Nanobody variants against a Roadblock/LC7 domain-containing protein

The target is a Roadblock/LC7 domain-containing protein from an unclassified member of the Actinomycetota.

Target sequence: MNRRPVIVAIEEDADGDDVRVTITLDWEGRRHYGTAVGSAERSHRPRVAAEAALEAVERVGGNLQAELMAVATAEIGEARVALAQVRLGEDGEVLVGTALLADADPSLAAVRAVMAALNRRLGRVL

Starting nanobody, the first parent, numbered sequentially along the chain: QVQLQESGGGLVQAGGSLRLSCAVSGSIDEDWILGWYRQAPGKQREFVASILYDGTTIYRDSVKGRFTISRDNAKNTVYLQMNSLKPEDTAVYYCNALRLPPLGDTRKDKYWGQGTQVTVSS

Computed backbone of the complex, before any changes:
């Protein structure tokens, strides 16, 4: 109905100058994976994690033609928020998702922001 | 509890091909990533390629189009087909297995083979 994929795992495997991020989603009892490689610099890792999350979502929903436009953090009052901007489909619709950082790892917050951006559209395709 | 054994390394001329194999012993399932890393003399170990249980792959940019990783889940074996080899591909190649922990679990079960030498002569 309005169920959505659940994040089962996020793994950052840094070795040398590279980080590989792997996101595992559970949807209807099946595992779906997204993975991305990028700079191991800590400031770049949330973007790599968001790219991996987008791939995982593509595996769940199929043919979304999604592109990650931006990942950022912002302070709104006393809250810190991760933001993800995703462009979806051939018509270029832009979706924005947010997630509180609180005490969470910035990479996990970025993944949650991507998931939030796509949540409504996953309901239509799934 | 997981053991990795690489094979298939050797000496090859530039432009040639090699196929590396890695036999994985122990219990692995869909929560395991298998992959290859390499280390040239005097350099840090670097990522080459990884493959997940469902066949999802990712490659280092410098090997895309030349290297292909694959896995045979029935045989618990991962392969690296290396084509169009260059002298800069000379390194010890290590097979790697990593278990993906559940969200909230920070333990990492990461295993390495002993490595196999690949030497590409010009």
């Amino acid at each position: 109905m309005n169920r959505r994929p659940v994040i089962v795992a996020i793994e950052e495997d840094a070795d040398g100058d590279d980080v590989r991020v792997t996101i595992t989603l559970d949807w209807e009892g099946r595992r779906h994976y997204g993975t991305a490689v990028g700079s191991a610099e800590r400031s770049h890792r949330p973007r790599v994690a968001a790219e991996a999350a987008l791939e995982a979502v593509e595996r769940v929903g199929g043919n979304l033609q999604a592109e990650l436009m931006a990942v950022a953090t912002a302070e709104i009052g006393e809250a810190r928020v991760a933001l993800a901007q995703v462009r979806l489909g051939e018509d270029g619709e832009v979706l924005v998702g947010t997630a509180l950082l609180a005490d969470a790892d910035p990479s996990l917050a970025a993944v949650r922001a991507v998931m939030a951006a796509l949540n409504r559209r996953l309901g239509r395709v799934l | 509890q997981v053991q990795l054994q690489e094979s298939g390394g050797g000496l090859v001329q530039a432009g040639g091909s090699l196929r590396l194999s890695c036999a994985v012993s122990g219990s692995i399932d869909e929560d395991w990533i298998l992959g290859w890393y390499r280390q040239a003399p005097g350099k840090q170990r670097e990522f080459v390629a990884s493959i997940l249980y469902d066949g999802t792959t990712i490659y280092r940019d410098s090997v895309k189009g030349r290297f292909t990783i694959s896995r045979d889940n029935a045989k618990n074996t991962v392969y690296l087909q290396m084509n169009s080899l260059k002298p800069e591909d000379t390194a010890v190649y290590y097979c790697n297995a990593l278990r993906l922990p559940p969200l909230g679990d920070t333990r990492k079960d990461k295993y390495w083979g002993q490595g196999t030498q690949v030497t590409v002569s010009s």

Every structure and every outcome here is computed: a structure prediction model scores how well each variant's interface holds together, and nothing has been measured.

What happens when L52V/P102R brings a smaller side chain to CDR2 and a charged one to CDR3?

Result: The variant scores far below the parent, which stays unchanged. In the parent, L52 packs against the target's Y33, while P102 only grazes the target's V8. The model gives the variant no reliable placement, so its new contacts cannot be read. Valine offers less surface to Y33, which may contribute, but the pair does not show which replacement matters.

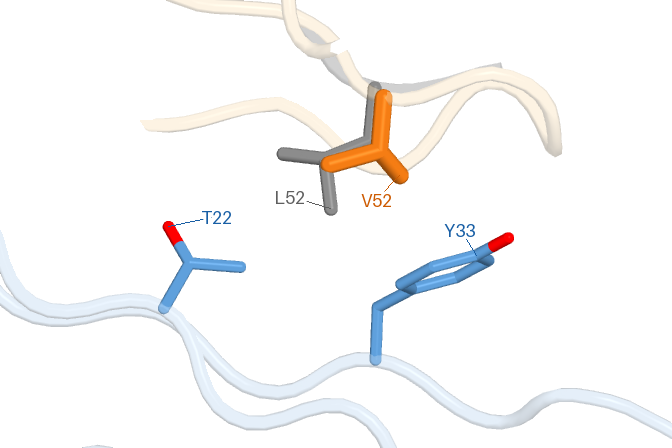
Close-up of L52V with the target's T22 and Y33; the old side chain is gray, the new one orange and the target's residues blue. Throughout, dashed lines are the polar contacts of just the one model drawn; the text goes by what most predictions agree on, which may be fewer bonds.

I58, also in CDR2, becomes valine in I58V. Does trimming this side chain help or hurt?

Result: The replacement is favored by the calculation, and V58 is carried into the new parent. I58 packs against the target's T35, A36 and V37, and V58 keeps all three contacts. Elsewhere, the binder's P101 now packs against the target's E11. Valine is still hydrophobic, which fits the retained packing, but the contacts do not clearly explain the gain.

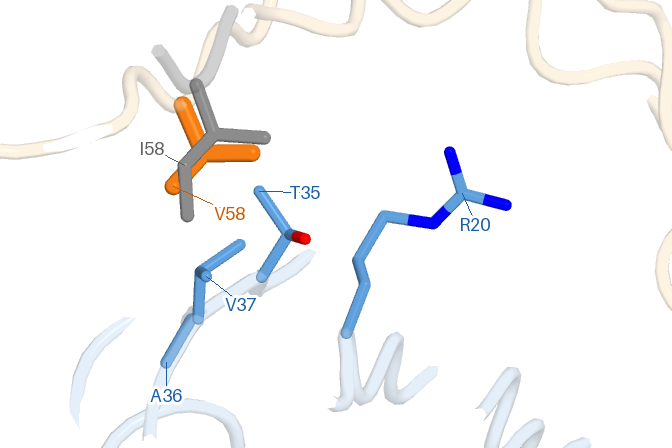
Close-up of I58V with the target's R20, T35, A36 and V37.

Can CDR1 and CDR2 both take smaller residues, as in D31S/S50G?

Result: The modelled interaction gets much weaker, and the parent stays. D31 forms a salt bridge with the target's R31, and S50 packs against the target's R20. The variant has no trustworthy pose. Serine carries no charge to pair with R31, a likely part of the problem, though S50G may share in it.

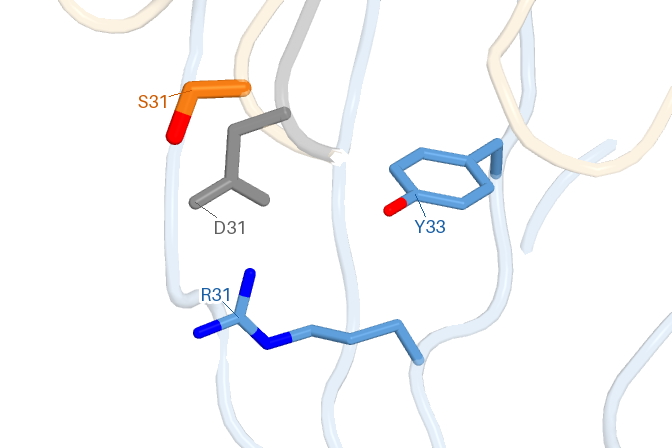
Close-up of D31S, laid onto the parent's pose, with the target's R31 and Y33.

T57P/L98I puts a proline into CDR2 and swaps one hydrophobic residue for another in CDR3. How does it fare?

Result: It is expected to hurt badly, so neither replacement is kept. T57 has only slight contact with the target's T35, whereas L98 packs against the target's E11 and D13. No dependable arrangement emerges for the variant. Isoleucine has a different shape from leucine, which could disturb that packing, but the two effects cannot be separated.

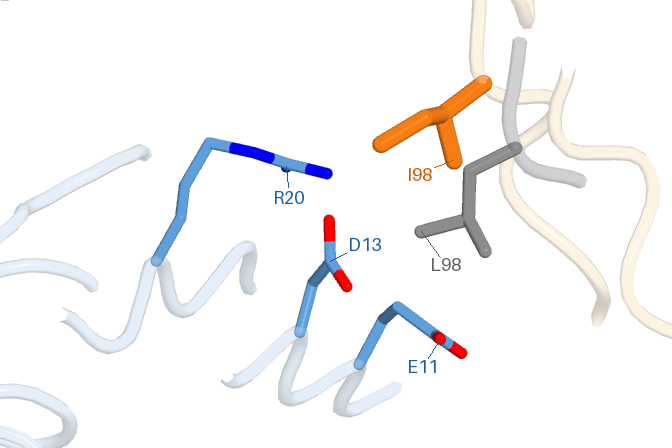
Close-up of L98I with the target's E11, D13 and R20.

K110, in CDR3, is replaced by an aromatic residue in K110Y. What does the calculation make of it?

Result: K110Y is strongly disfavored by the calculation, and K110 remains. The lysine forms a salt bridge with the target's D13. Tyrosine has no positive charge to offer in return, which probably explains the drop. This is a single replacement, so the outcome belongs to it alone, although the variant's own pose is too uncertain to read.

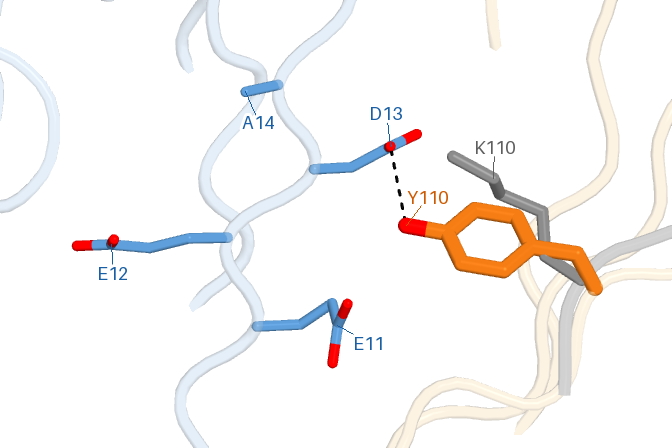
Close-up of K110Y with the target's E11, E12, D13 and A14.

Would S50A/L52P, two replacements close together in CDR2, improve the parent?

Result: The variant is predicted to weaken binding by a wide margin, and the parent is kept. S50 packs against the target's R20 and L52 against the target's Y33. The model cannot place the new side chains with confidence. Proline is smaller than leucine and may cover Y33 less well, but S50A could also contribute.

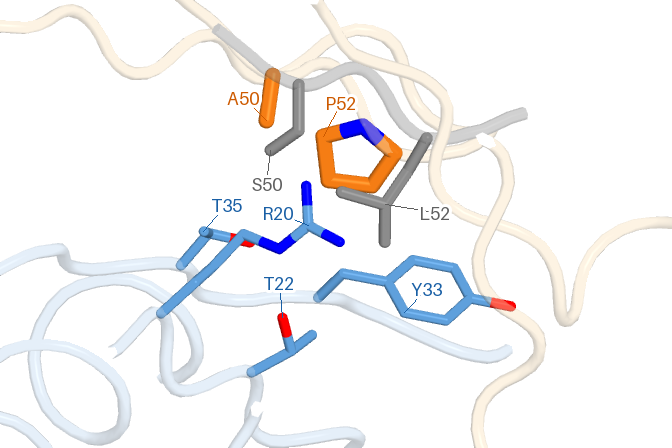
Close-up of S50A and L52P with the target's R20, T22, Y33 and T35.

In CDR3, P102A/K108L removes a proline and exchanges a charged residue for a hydrophobic one. Better or worse?

Result: Far worse in the calculation; nothing is carried forward. P102 makes only light contact with the target's V8 and A9. K108's side chain hydrogen-bonds to the backbone of the target's E12. Leucine's side chain can form no such bond and has no charge, a plausible reason for the fall, though P102A is not ruled out and the new pose is unclear.

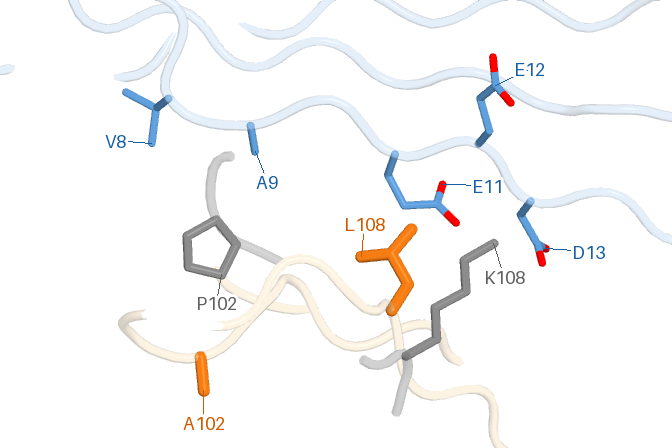
Close-up of P102A and K108L, laid onto the parent's pose, with the target's V8, A9, E11, E12 and D13.

What if CDR2 loses bulk while CDR3 gains a longer hydrophobic side chain, as in L52A/P102M?

Result: The score drops far below the parent's, and the parent stands. L52 packs against the target's Y33; P102 lies at the edge of V8 and A9. The variant yields no pose worth interpreting. Alanine is much smaller than leucine, so reduced packing on Y33 is a reasonable suspicion, not a proven cause.

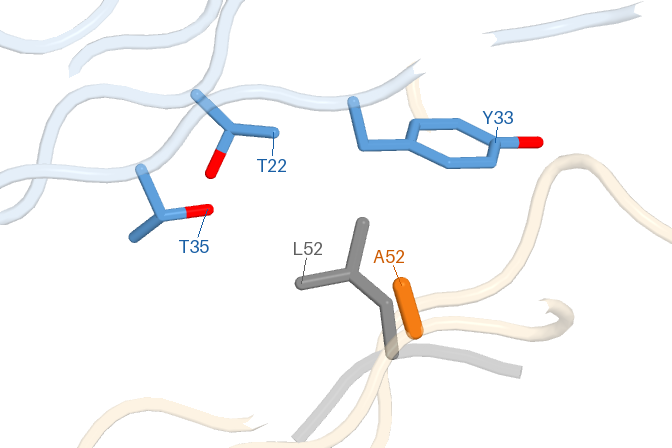
Close-up of L52A with the target's T22, Y33 and T35.

P101R/K108R places two arginines in CDR3. Does the parent gain from them?

Result: Yes, the variant is expected to help, and both arginines join the new parent. Before, P101 packs against the target's E11, and K108 hydrogen-bonds to the backbone of E12. Now R101 forms a salt bridge with E11 as well as a backbone hydrogen bond to it, and R108 forms salt bridges with E11 and D13. Positive charge facing acidic residues likely suits this site, though the share owed to each arginine is unknown.

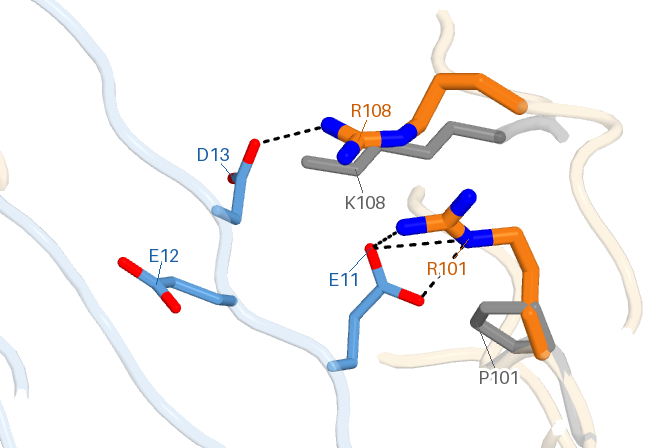
Close-up of P101R and K108R with the target's E11, E12 and D13.

D54N/R108K neutralizes a CDR2 residue and returns position 108 to lysine. Which way does the score move?

Result: It hardly moves; the variant is level with the parent and is not adopted. N54 still packs against the target's Y33, as D54 does. K108 keeps a salt bridge with E11 and gains a side-chain hydrogen bond to the backbone of E12, but gives up the salt bridge with D13. Lysine preserves the positive charge, which may be why so little changes.

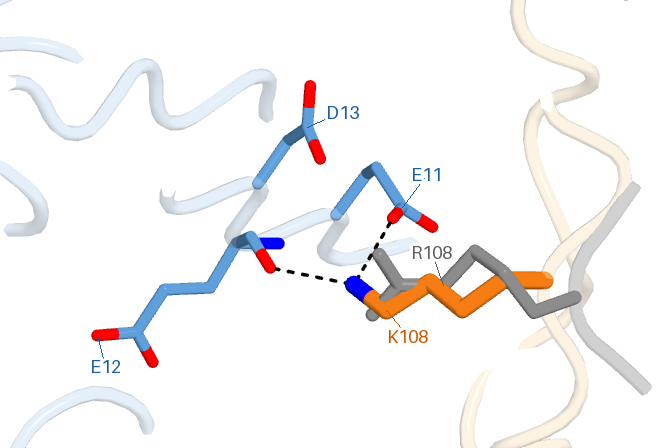
Close-up of R108K with the target's E11, E12 and D13.

I33P/P102R changes CDR1 and CDR3 together. Is it a step forward?

Result: The variant scores above the parent, and P33 and R102 are both carried forward. The direct contacts do not explain this: I33 packs against the target's R20 and T22, while P33 scarcely meets R20, and R102 sits near the target's R31, which has the same charge. Nearby, however, Y37 and N96 now hydrogen-bond to R20, and K110 packs against D13. Those shifts may account for the gain.

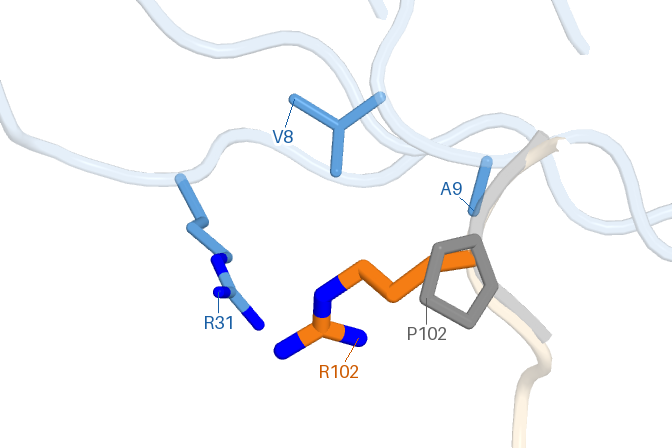
Close-up of P102R with the target's V8, A9 and R31.

Can D54N/R101F, with replacements in CDR2 and CDR3, match the parent?

Result: No, it is heavily disfavored by the calculation, and D54 and R101 stay. D54 packs against the target's Y33. R101 makes a salt bridge and a backbone hydrogen bond with the target's E11. The variant's placement is unreliable. Phenylalanine cannot supply the charge that pairs with E11, so R101F is the likelier culprit, but the pair leaves this open.

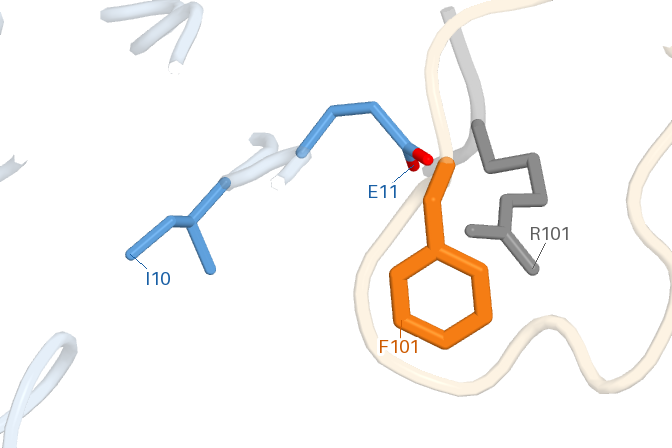
Close-up of R101F with the target's I10 and E11.

L52A/R101G shortens side chains in CDR2 and CDR3. What follows?

Result: The modelled interaction becomes much weaker, and the parent is retained. L52 packs against the target's Y33 and T35, and R101 is bonded to E11 as before. No confident pose is available for comparison. The variant removes both hydrophobic bulk and a positive charge, either of which could matter.

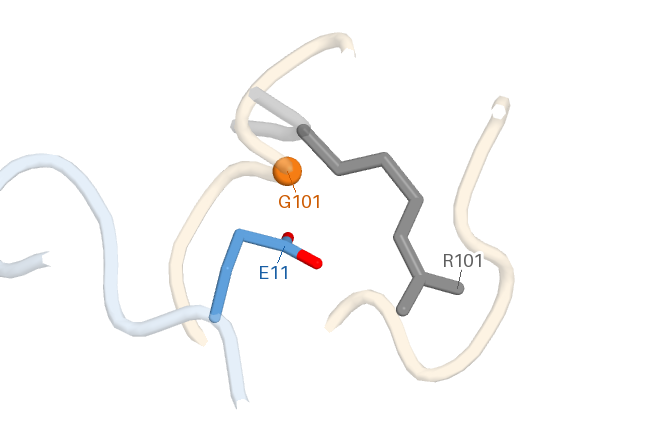
Close-up of R101G with the target's E11.

What does an acidic residue do at position 98 of CDR3, in L98D?

Result: L98D is predicted to weaken binding greatly, so L98 remains. The leucine packs against the target's D13. Aspartate would bring a negative charge towards a residue that is already negative, and repulsion is the probable reason. The replacement is made alone, though its final position is not modelled reliably.

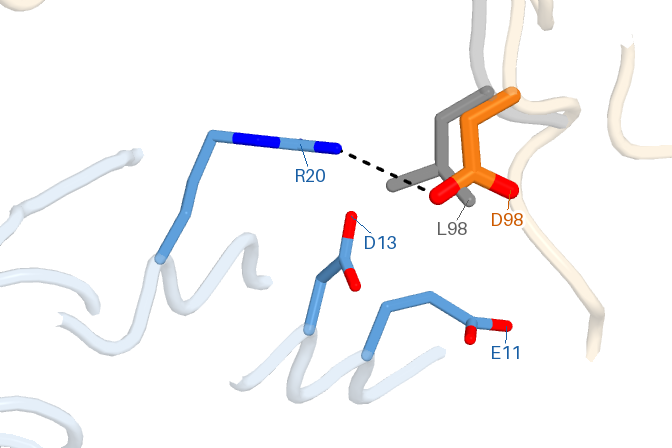
Close-up of L98D with the target's E11, D13 and R20.

S50D/N96K adds a negative charge in CDR2 and a positive one in CDR3. Do they pay off?

Result: The variant falls far below the parent, despite new salt bridges. S50 packs against and hydrogen-bonds to the target's R20; D50 still packs there and forms a salt bridge with it. N96 also hydrogen-bonds to R20, while K96 instead pairs with D13 and lies near R20, a like charge. Y37's hydrogen bond to R20 disappears too. Repulsion between K96 and R20 may contribute, but the pair does not isolate it.

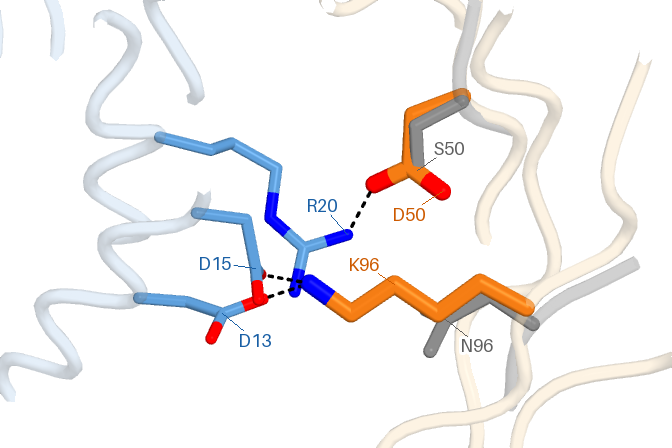
Close-up of S50D and N96K with the target's D13, D15 and R20.

S50T/L98M makes two fairly conservative replacements, in CDR2 and CDR3. Are they tolerated?

Result: They are expected to hurt a great deal, and the parent holds. T50 keeps the packing and the hydrogen bond to the target's R20. M98 packs against E11 as well as D13, where L98 meets only D13. What vanishes is the hydrogen bonding of Y37 and N96 to R20, which may explain the fall, but neither replacement can be singled out.

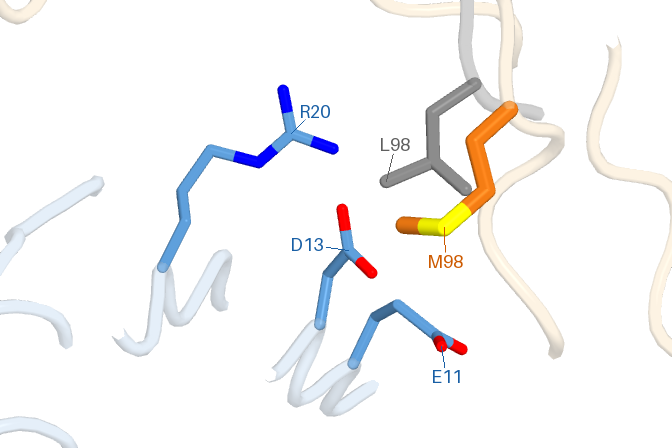
Close-up of L98M with the target's E11, D13 and R20.

If valine fits at position 58 in CDR2, does a large aromatic fit too, as in V58F?

Result: The calculation strongly disfavors V58F, and V58 stays. Valine packs against the target's T35, A36 and V37. Phenylalanine is much bulkier and may not fit the same space, though without a reliable pose this remains an inference. No other replacement is involved.

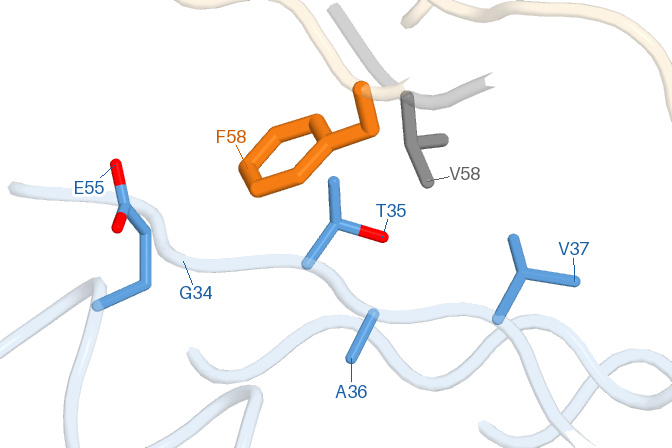
Close-up of V58F with the target's G34, T35, A36, V37 and E55.

S50D now stands alone in CDR2. Is a salt bridge a good trade for serine's hydrogen bond?

Result: Not by this calculation: the score is far below the parent's, and S50 is kept. D50 packs against the target's R20 and forms a salt bridge with it. E30 gains a backbone hydrogen bond to Y33, and Q44 packs against G16, but Y37 no longer hydrogen-bonds to R20. That loss may matter, yet the contacts do not fully explain so large a drop.

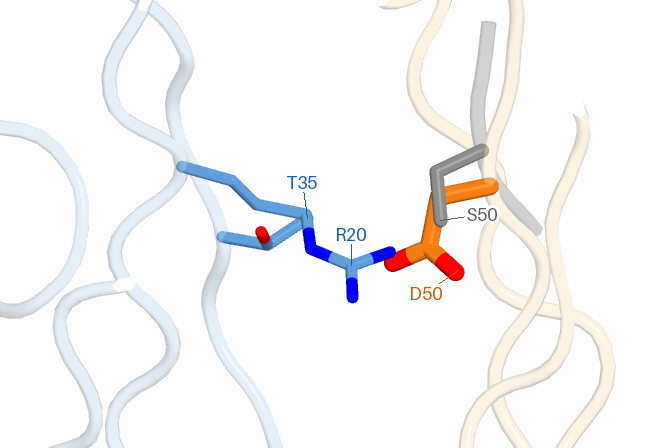
Close-up of S50D with the target's R20 and T35.

The best design overall is therefore the last parent, carrying I33P/I58V/P101R/P102R/K108R. It scores far above the starting nanobody, and its modelled interface is confident.

Final nanobody sequence: QVQLQESGGGLVQAGGSLRLSCAVSGSIDEDWPLGWYRQAPGKQREFVASILYDGTTVYRDSVKGRFTISRDNAKNTVYLQMNSLKPEDTAVYYCNALRLRRLGDTRRDKYWGQGTQVTVSS

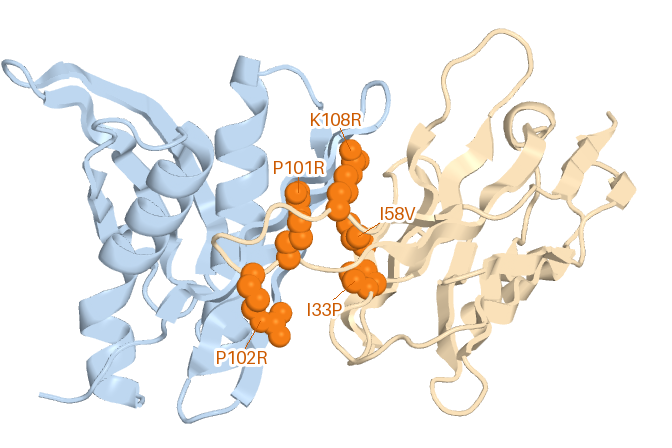
The whole final complex, with the target pale blue, the binder pale orange and the side chains that differ from the start shown as orange spheres.

Taken together, the predictions favor a binder that brings positive charge to the target's acidic residues E11, D13 and D15. K110 is the clearest case, since tyrosine alone there costs a great deal. Arginines at 101 and 108 arrive together in a favored variant; lysine at 108 seems acceptable, while uncharged residues at either position appear only in disfavored pairs. In the other direction, D31 pairs with the target's basic R31, and its one replacement, by serine, is disfavored in company with S50G.

Hydrophobic positions need the right size. Position 58 favors valine over isoleucine and rejects phenylalanine. Leucine at 52 packs against Y33 and T35; valine, proline and alanine all fare badly there, though always alongside another replacement. Leucine at 98 should not become aspartate, and isoleucine and methionine also fail there, but only in pairs.

Around the target's R20, the predictions favor small, polar S50 with Y37 and N96 hydrogen-bonding nearby. Aspartate at 50 is disfavored even alone, so an added salt bridge is no guarantee of a better score. The benefit of P33 with R102 remains unexplained by their own contacts, and they are best treated as a pair. R45, F47, R60, L100 and L103 also touch the target in the model, but no variant tests them, so their importance is still open.